Mutating a minibinder against a Paenibacillus protein

The target was the regulator of ribonuclease activity B domain-containing protein from Paenibacillus.

Target sequence: MTKYLLIVCLLSLLIGCNNTKENQSVVNVTNNKMILEQYFYSSNEEDLRELSERLKKDGYGINDFKSYELRGETEWYFYSSKEVTEDEINQEDIKSENYAKEYNVGYDGHGFPLE

Starting binder sequence: NEEIEEKARIIQERVRLILEQRAESEPEKLEQLFYVYFPEINTYILYRVLYNKETGEATVIKLKEEKAPQ

All structures and outcomes below were computed with a structural model, so they are plausible predictions that no experiment has checked.

The first candidate, Q21H, scored about level with the starting design and was not kept. On the binder's first helix, histidine preserved glutamine's hydrogen bonds to target Tyr77 and the Ser67 backbone, and added packing against target Lys66 and Tyr77 without evident benefit.

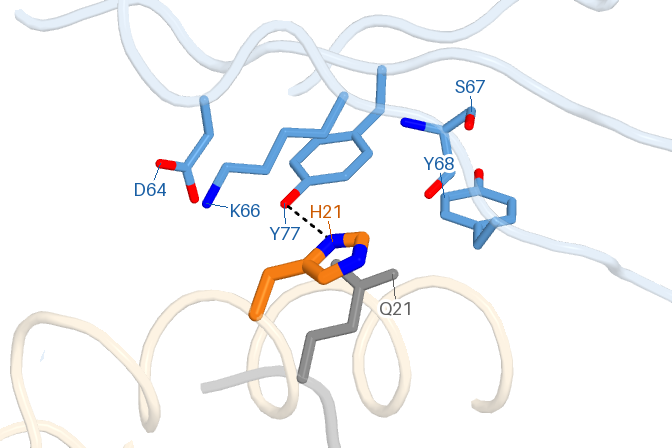
Q21H near target Lys66, Ser67 and Tyr77, with the old side chain gray, the new one orange and target residues blue. In every panel, a dashed line is a polar contact in that particular model; a bond that most other predictions lack is treated as absent in the text.

E6K+L17Y+Y35H+R48L came out far behind the start in the prediction. Binder Lys6 lost glutamate's salt bridge to target Arg71, Tyr17 gave up target Leu70, and His35, on the binder's first strand, no longer lay against target Phe112. Binder Leu48 only grazed the target. Lost charge pairing and hydrophobic contact may both have mattered.

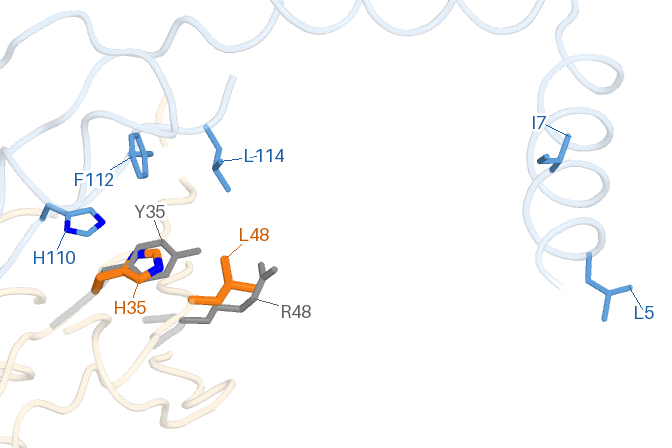
Y35H and R48L with target His110, Phe112 and Leu114.

With I11R, predicted affinity rose, making this the best design so far. Isoleucine on the helix had merely rested against target Asp108. Arginine added a salt bridge to that carboxylate and a hydrogen bond to the target's Tyr107 backbone, probably a better match for an acidic site. The pose also shifted, and the backbone of binder Tyr35 now paired with target Phe112 instead of His110.

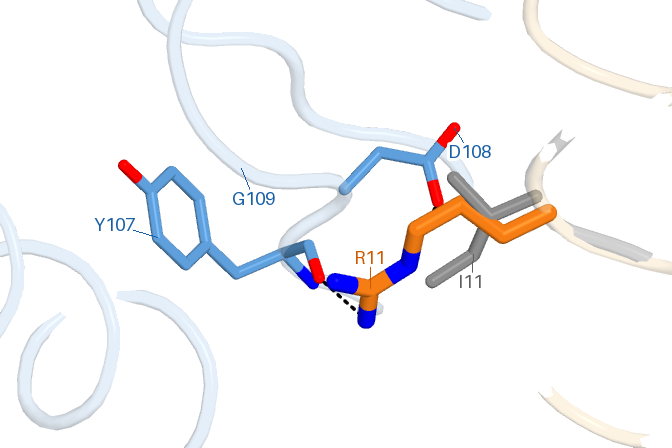
I11R beside target Tyr107, Asp108 and Gly109.

Adding Q21N+S25A+Y35L left predicted affinity essentially unchanged, and the mutations were dropped. Binder Leu35 kept the strand pairing and reached target Ile7, while the shorter Asn21 drew back from target Tyr77. Binder position 25 stayed peripheral. Small gains and losses may have cancelled.

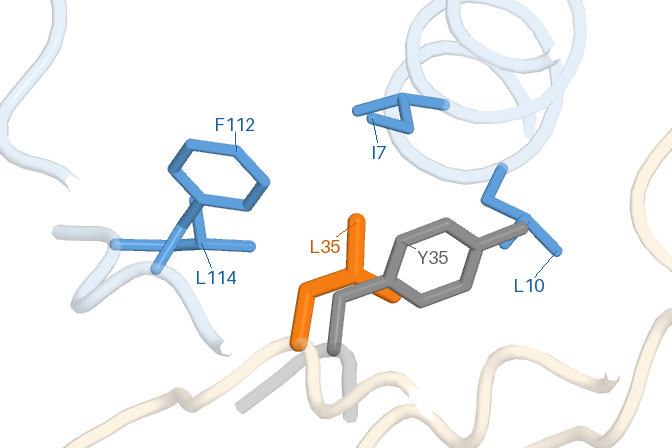
Y35L among target Ile7, Leu10, Phe112 and Leu114.

F34D+Y35E+Y37K+Y44F scored far below the I11R design. The pose moved, binder Asp34 lost target Pro113, and binder positions 33, 35 and 37 lost their backbone hydrogen bonds to the target strand. Binder Phe44, lacking a hydroxyl, left target His110 for Leu14. Replacing the first strand's aromatic rings with charges likely undermined the pairing.

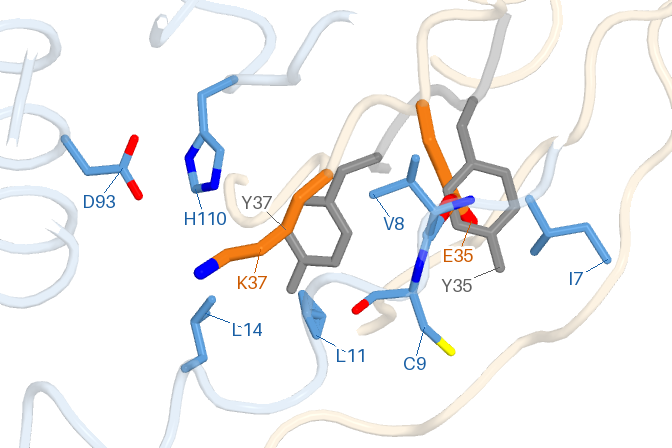
Y35E and Y37K with target Ile7, Val8, Leu14 and His110.

V15W alone was expected to reduce affinity sharply. Valine on the helix had just brushed target Asp108. Tryptophan formed a hydrogen bond to it, but the binder shifted, losing Arg11's packing on that aspartate and Leu33's backbone bond to target Leu114. The ring was probably too bulky for this spot.

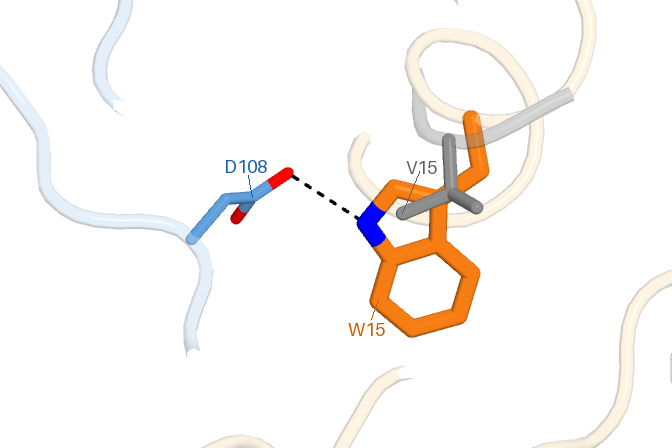
V15W next to target Asp108.

S25E+L33I+Y35L roughly tied with the best design so far and was set aside. Binder Glu25 formed a salt bridge with target Lys66 but sat near target Asp64, so repulsion may have offset attraction. Binder Ile33 and Leu35 kept their backbone bonds and broadened their packing.

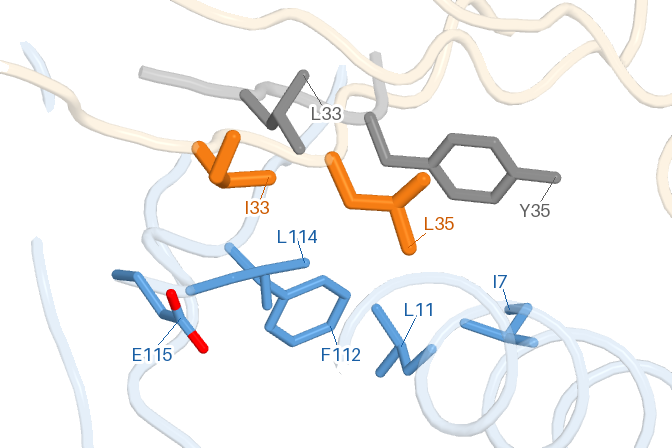
Y35L and L33I with target Ile7, Phe112, Leu114 and Glu115.

E6G+R14A+Y35L came out ahead in the prediction and was carried forward with I11R. Binder Ala14 gave up salt bridges to target Glu75 and Asp108 but still fitted against Tyr68 and Leu70. Binder Arg11 now paired with both acids and met target Tyr41, suggesting that the two arginines had competed for one site. Binder Leu35 added hydrophobic contact with target Leu10 and Phe112, while Gly6 lost the bridge to target Arg71. No single mutation could be credited, and Y35L had already appeared in neutral candidates.

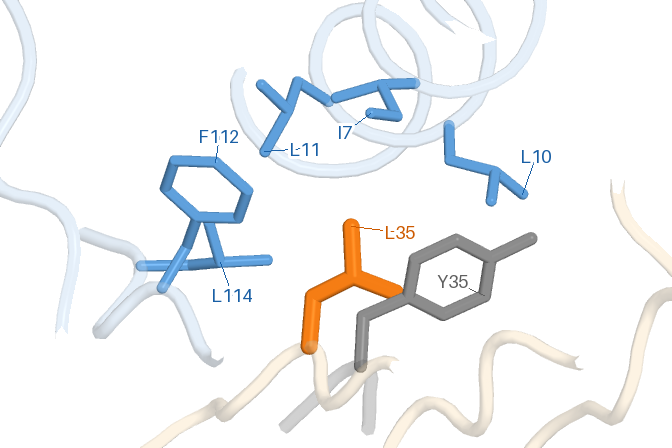
Y35L surrounded by target Leu10, Phe112 and Leu114.

Predicted affinity fell steeply with A14R+Q21H+L33Y. The restored binder Arg14 reclaimed target Tyr41 and Glu75 at the expense of binder Arg11, consistent with competition. Binder His21 made only glancing contact, and Tyr33 held target Leu114 much as leucine had.

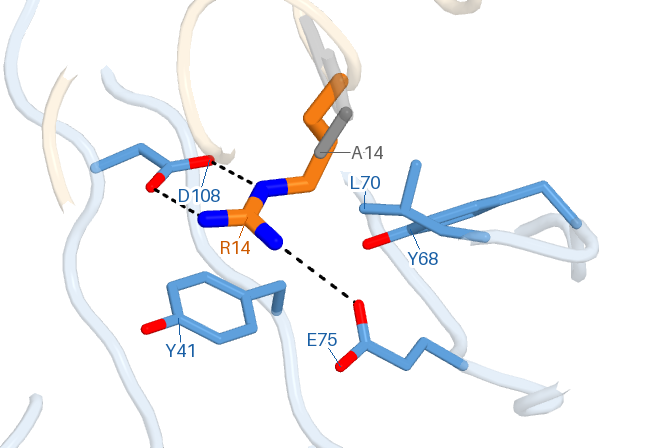
A14R with target Tyr41, Tyr68, Leu70, Glu75 and Asp108.

K7E+I10L+R11K+K67Y scored far below the best design so far. Binder Lys11 kept a salt bridge to target Asp108 but lost Glu75 and a hydrogen bond to Tyr68, while the other mutated positions retained their contacts. Lysine's single amino group may be unable to span the acids as arginine's broad guanidinium can.

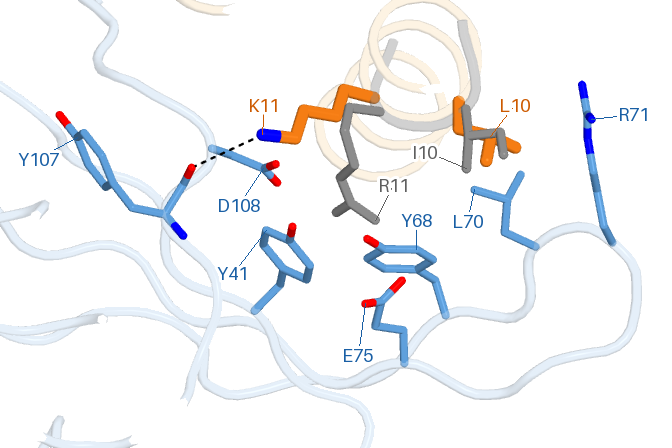
R11K and I10L with target Tyr41, Leu70, Arg71, Glu75 and Asp108.

A14N+N42Y+L46Y+K67Y also finished far behind in the prediction. Binder Ala14 had rested on target Tyr68 and Leu70, and binder Leu46 on target Leu14. The mutated binder could not be placed reliably, so no new contacts were available to explain the drop.

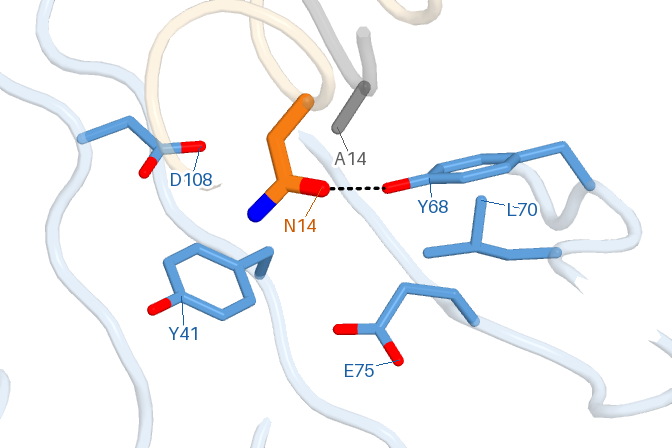
A14N near target Tyr41, Tyr68 and Leu70.

I18V+Q21H+V36L+P39F was expected to enhance affinity and became the best design so far. In a binder loop, Phe39 lay against target Asp93, Glu97 and Tyr107 and made a backbone hydrogen bond with Asp108. Proline has no backbone NH, so replacing it may have helped extend the strand pairing. Binder Val18 retained target Tyr39, Tyr68 and Tyr77, while binder His21 settled against Lys66, Tyr68 and Tyr77, hydrogen bonding to the last. Binder Leu36 covered target Gly111. The gain belonged to the combination, as Q21H alone had earlier been neutral.

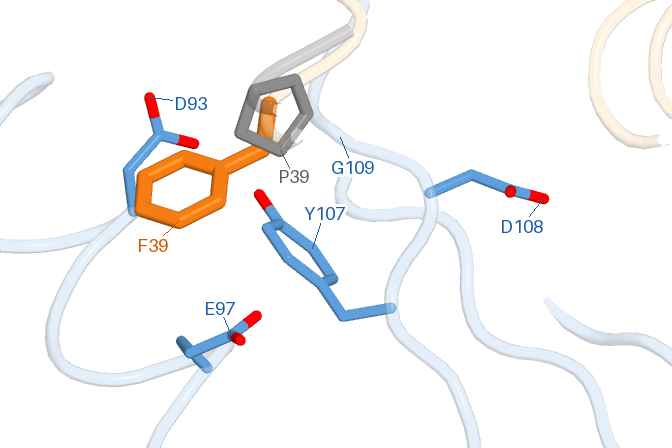
P39F with target Asp93, Glu97, Tyr107 and Asp108.

F39L made no appreciable difference to predicted affinity, so phenylalanine stayed. Leucine touched the same target residues and kept the backbone bond to Asp108, implying that an aromatic ring was not essential here.

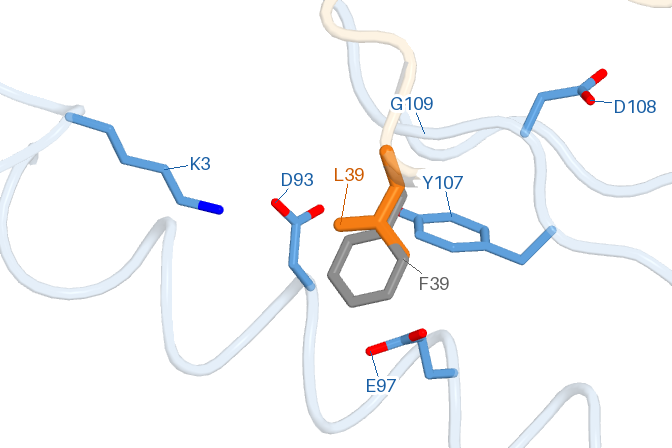
F39L beside target Asp93, Glu97, Tyr107 and Asp108.

With A14R+F38Q+K67P, predicted affinity fell. Binder Arg14 again took target Tyr41 and Glu75 away from binder Arg11. Since binder Gln38 and Pro67 hardly reached the target, rivalry between the arginines was a plausible cause.

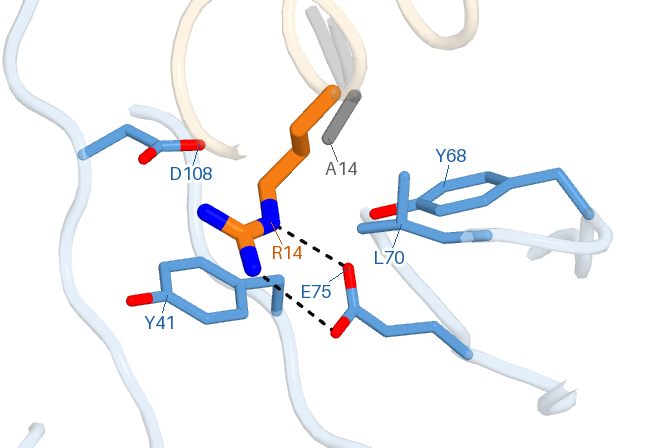
A14R among target Tyr41, Leu70 and Glu75.

R11E+L33M+L36M+Y44F scored far below the best design so far. Binder Glu11 lost arginine's salt bridges and put a negative charge beside target Asp108, probably the main liability. The pose shifted, binder Met33 kept only its backbone bond to target Leu114, and Met36 moved to target Tyr39. Binder Phe44 came away from target Leu6 and Ile7.

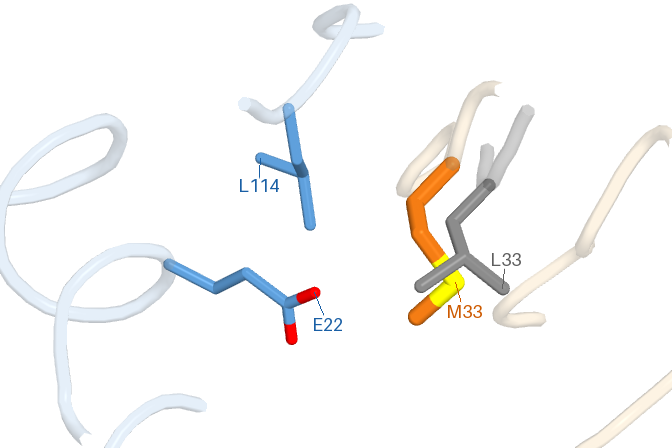
L33M with target Glu22 and Leu114.

E13L+L33A+L35F was expected to reduce affinity greatly. Binder Leu13 could not replace glutamate's salt bridge to target Arg71, and Phe35 lost target Leu10. Binder Ala33 and Phe35 remained paired with the target strand, but in the altered pose Arg11 parted from target Tyr41 and Glu75. The harm could have begun in either the helix or the strand.

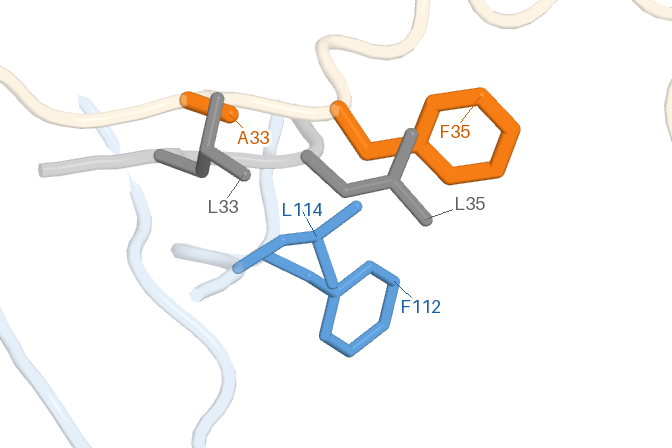
L35F and L33A near target Phe112 and Leu114, with the old binder laid onto the new pose.

I10K+R22K+L35M came out about even in the prediction and was not adopted. Binder Lys10 lay along target Leu70 and Arg71 as isoleucine had, presumably through its aliphatic stem. Binder Lys22 preserved the salt bridge to target Glu37, though not the hydrogen bond to Tyr39, and Met35 kept the strand paired.

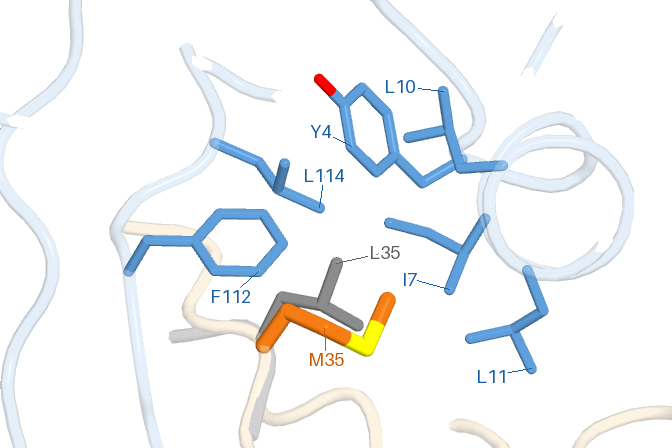
L35M with target Leu10, Phe112 and Leu114.

I10L+L33T+F39K likewise scored on a par with the best design so far and did not replace it. Binder Leu10 and Thr33 reproduced the earlier contacts. Binder Lys39 traded packing on target Asp93 and Tyr107 for a salt bridge with Glu97, while keeping the backbone bond to Asp108 seen with phenylalanine and leucine.

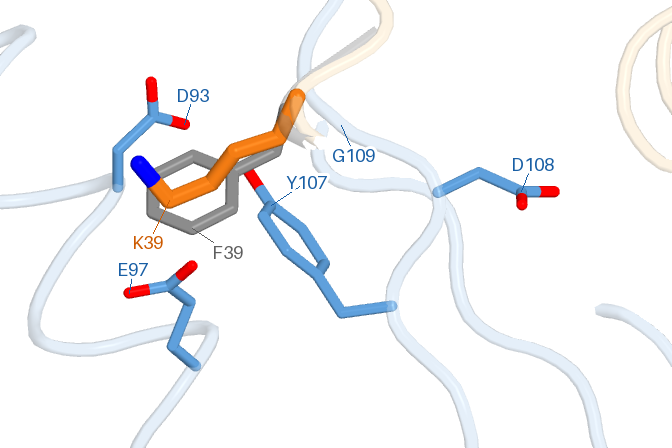
F39K near target Asp93, Glu97, Tyr107 and Asp108.

The best design overall carried E6G+I11R+R14A+I18V+Q21H+Y35L+V36L+P39F. It came out far ahead of the start in the prediction, with a confidently modelled interface.

Final binder sequence: NEEIEGKARIRQEAVRLVLEHRAESEPEKLEQLFLLYFFEINTYILYRVLYNKETGEATVIKLKEEKAPQ

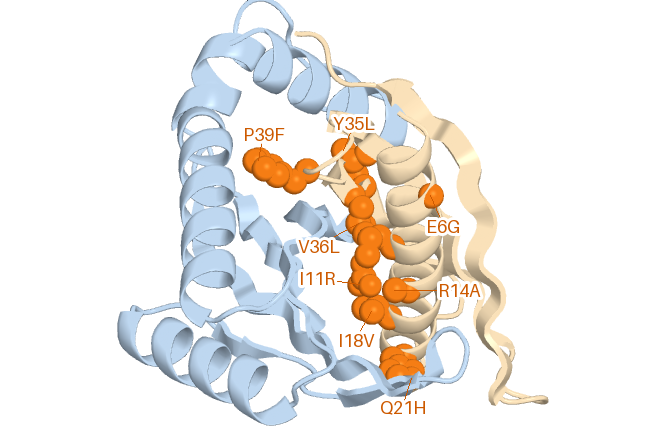
The whole final complex, with the target pale blue, the binder pale orange and side chains that differ from the start as orange spheres.

On the binder's helix, the predictions favored arginine at position 11 to span target Glu75 and Asp108, with small neighbors, Ala14 and Val15. A branched hydrophobic residue at binder position 18 met the target's tyrosines, and glutamine or histidine served at 21. Binder Glu13 paired with target Arg71, and a positive residue at binder position 22 with target Glu37.

Along the binder's first strand and the following loop, they favored backbone pairing of positions 33, 35, 37 and 39 with target Leu114, Phe112, His110 and Asp108, respectively. Leucine or methionine suited binder position 35, between aromatic residues at 34 and 37, while 39 accepted phenylalanine, leucine or lysine. The binder changes to avoid, judged mostly from combined mutations, were lysine or glutamate at 11, a second arginine at 14, tryptophan at 15, and charges in place of the strand's aromatic and hydrophobic side chains.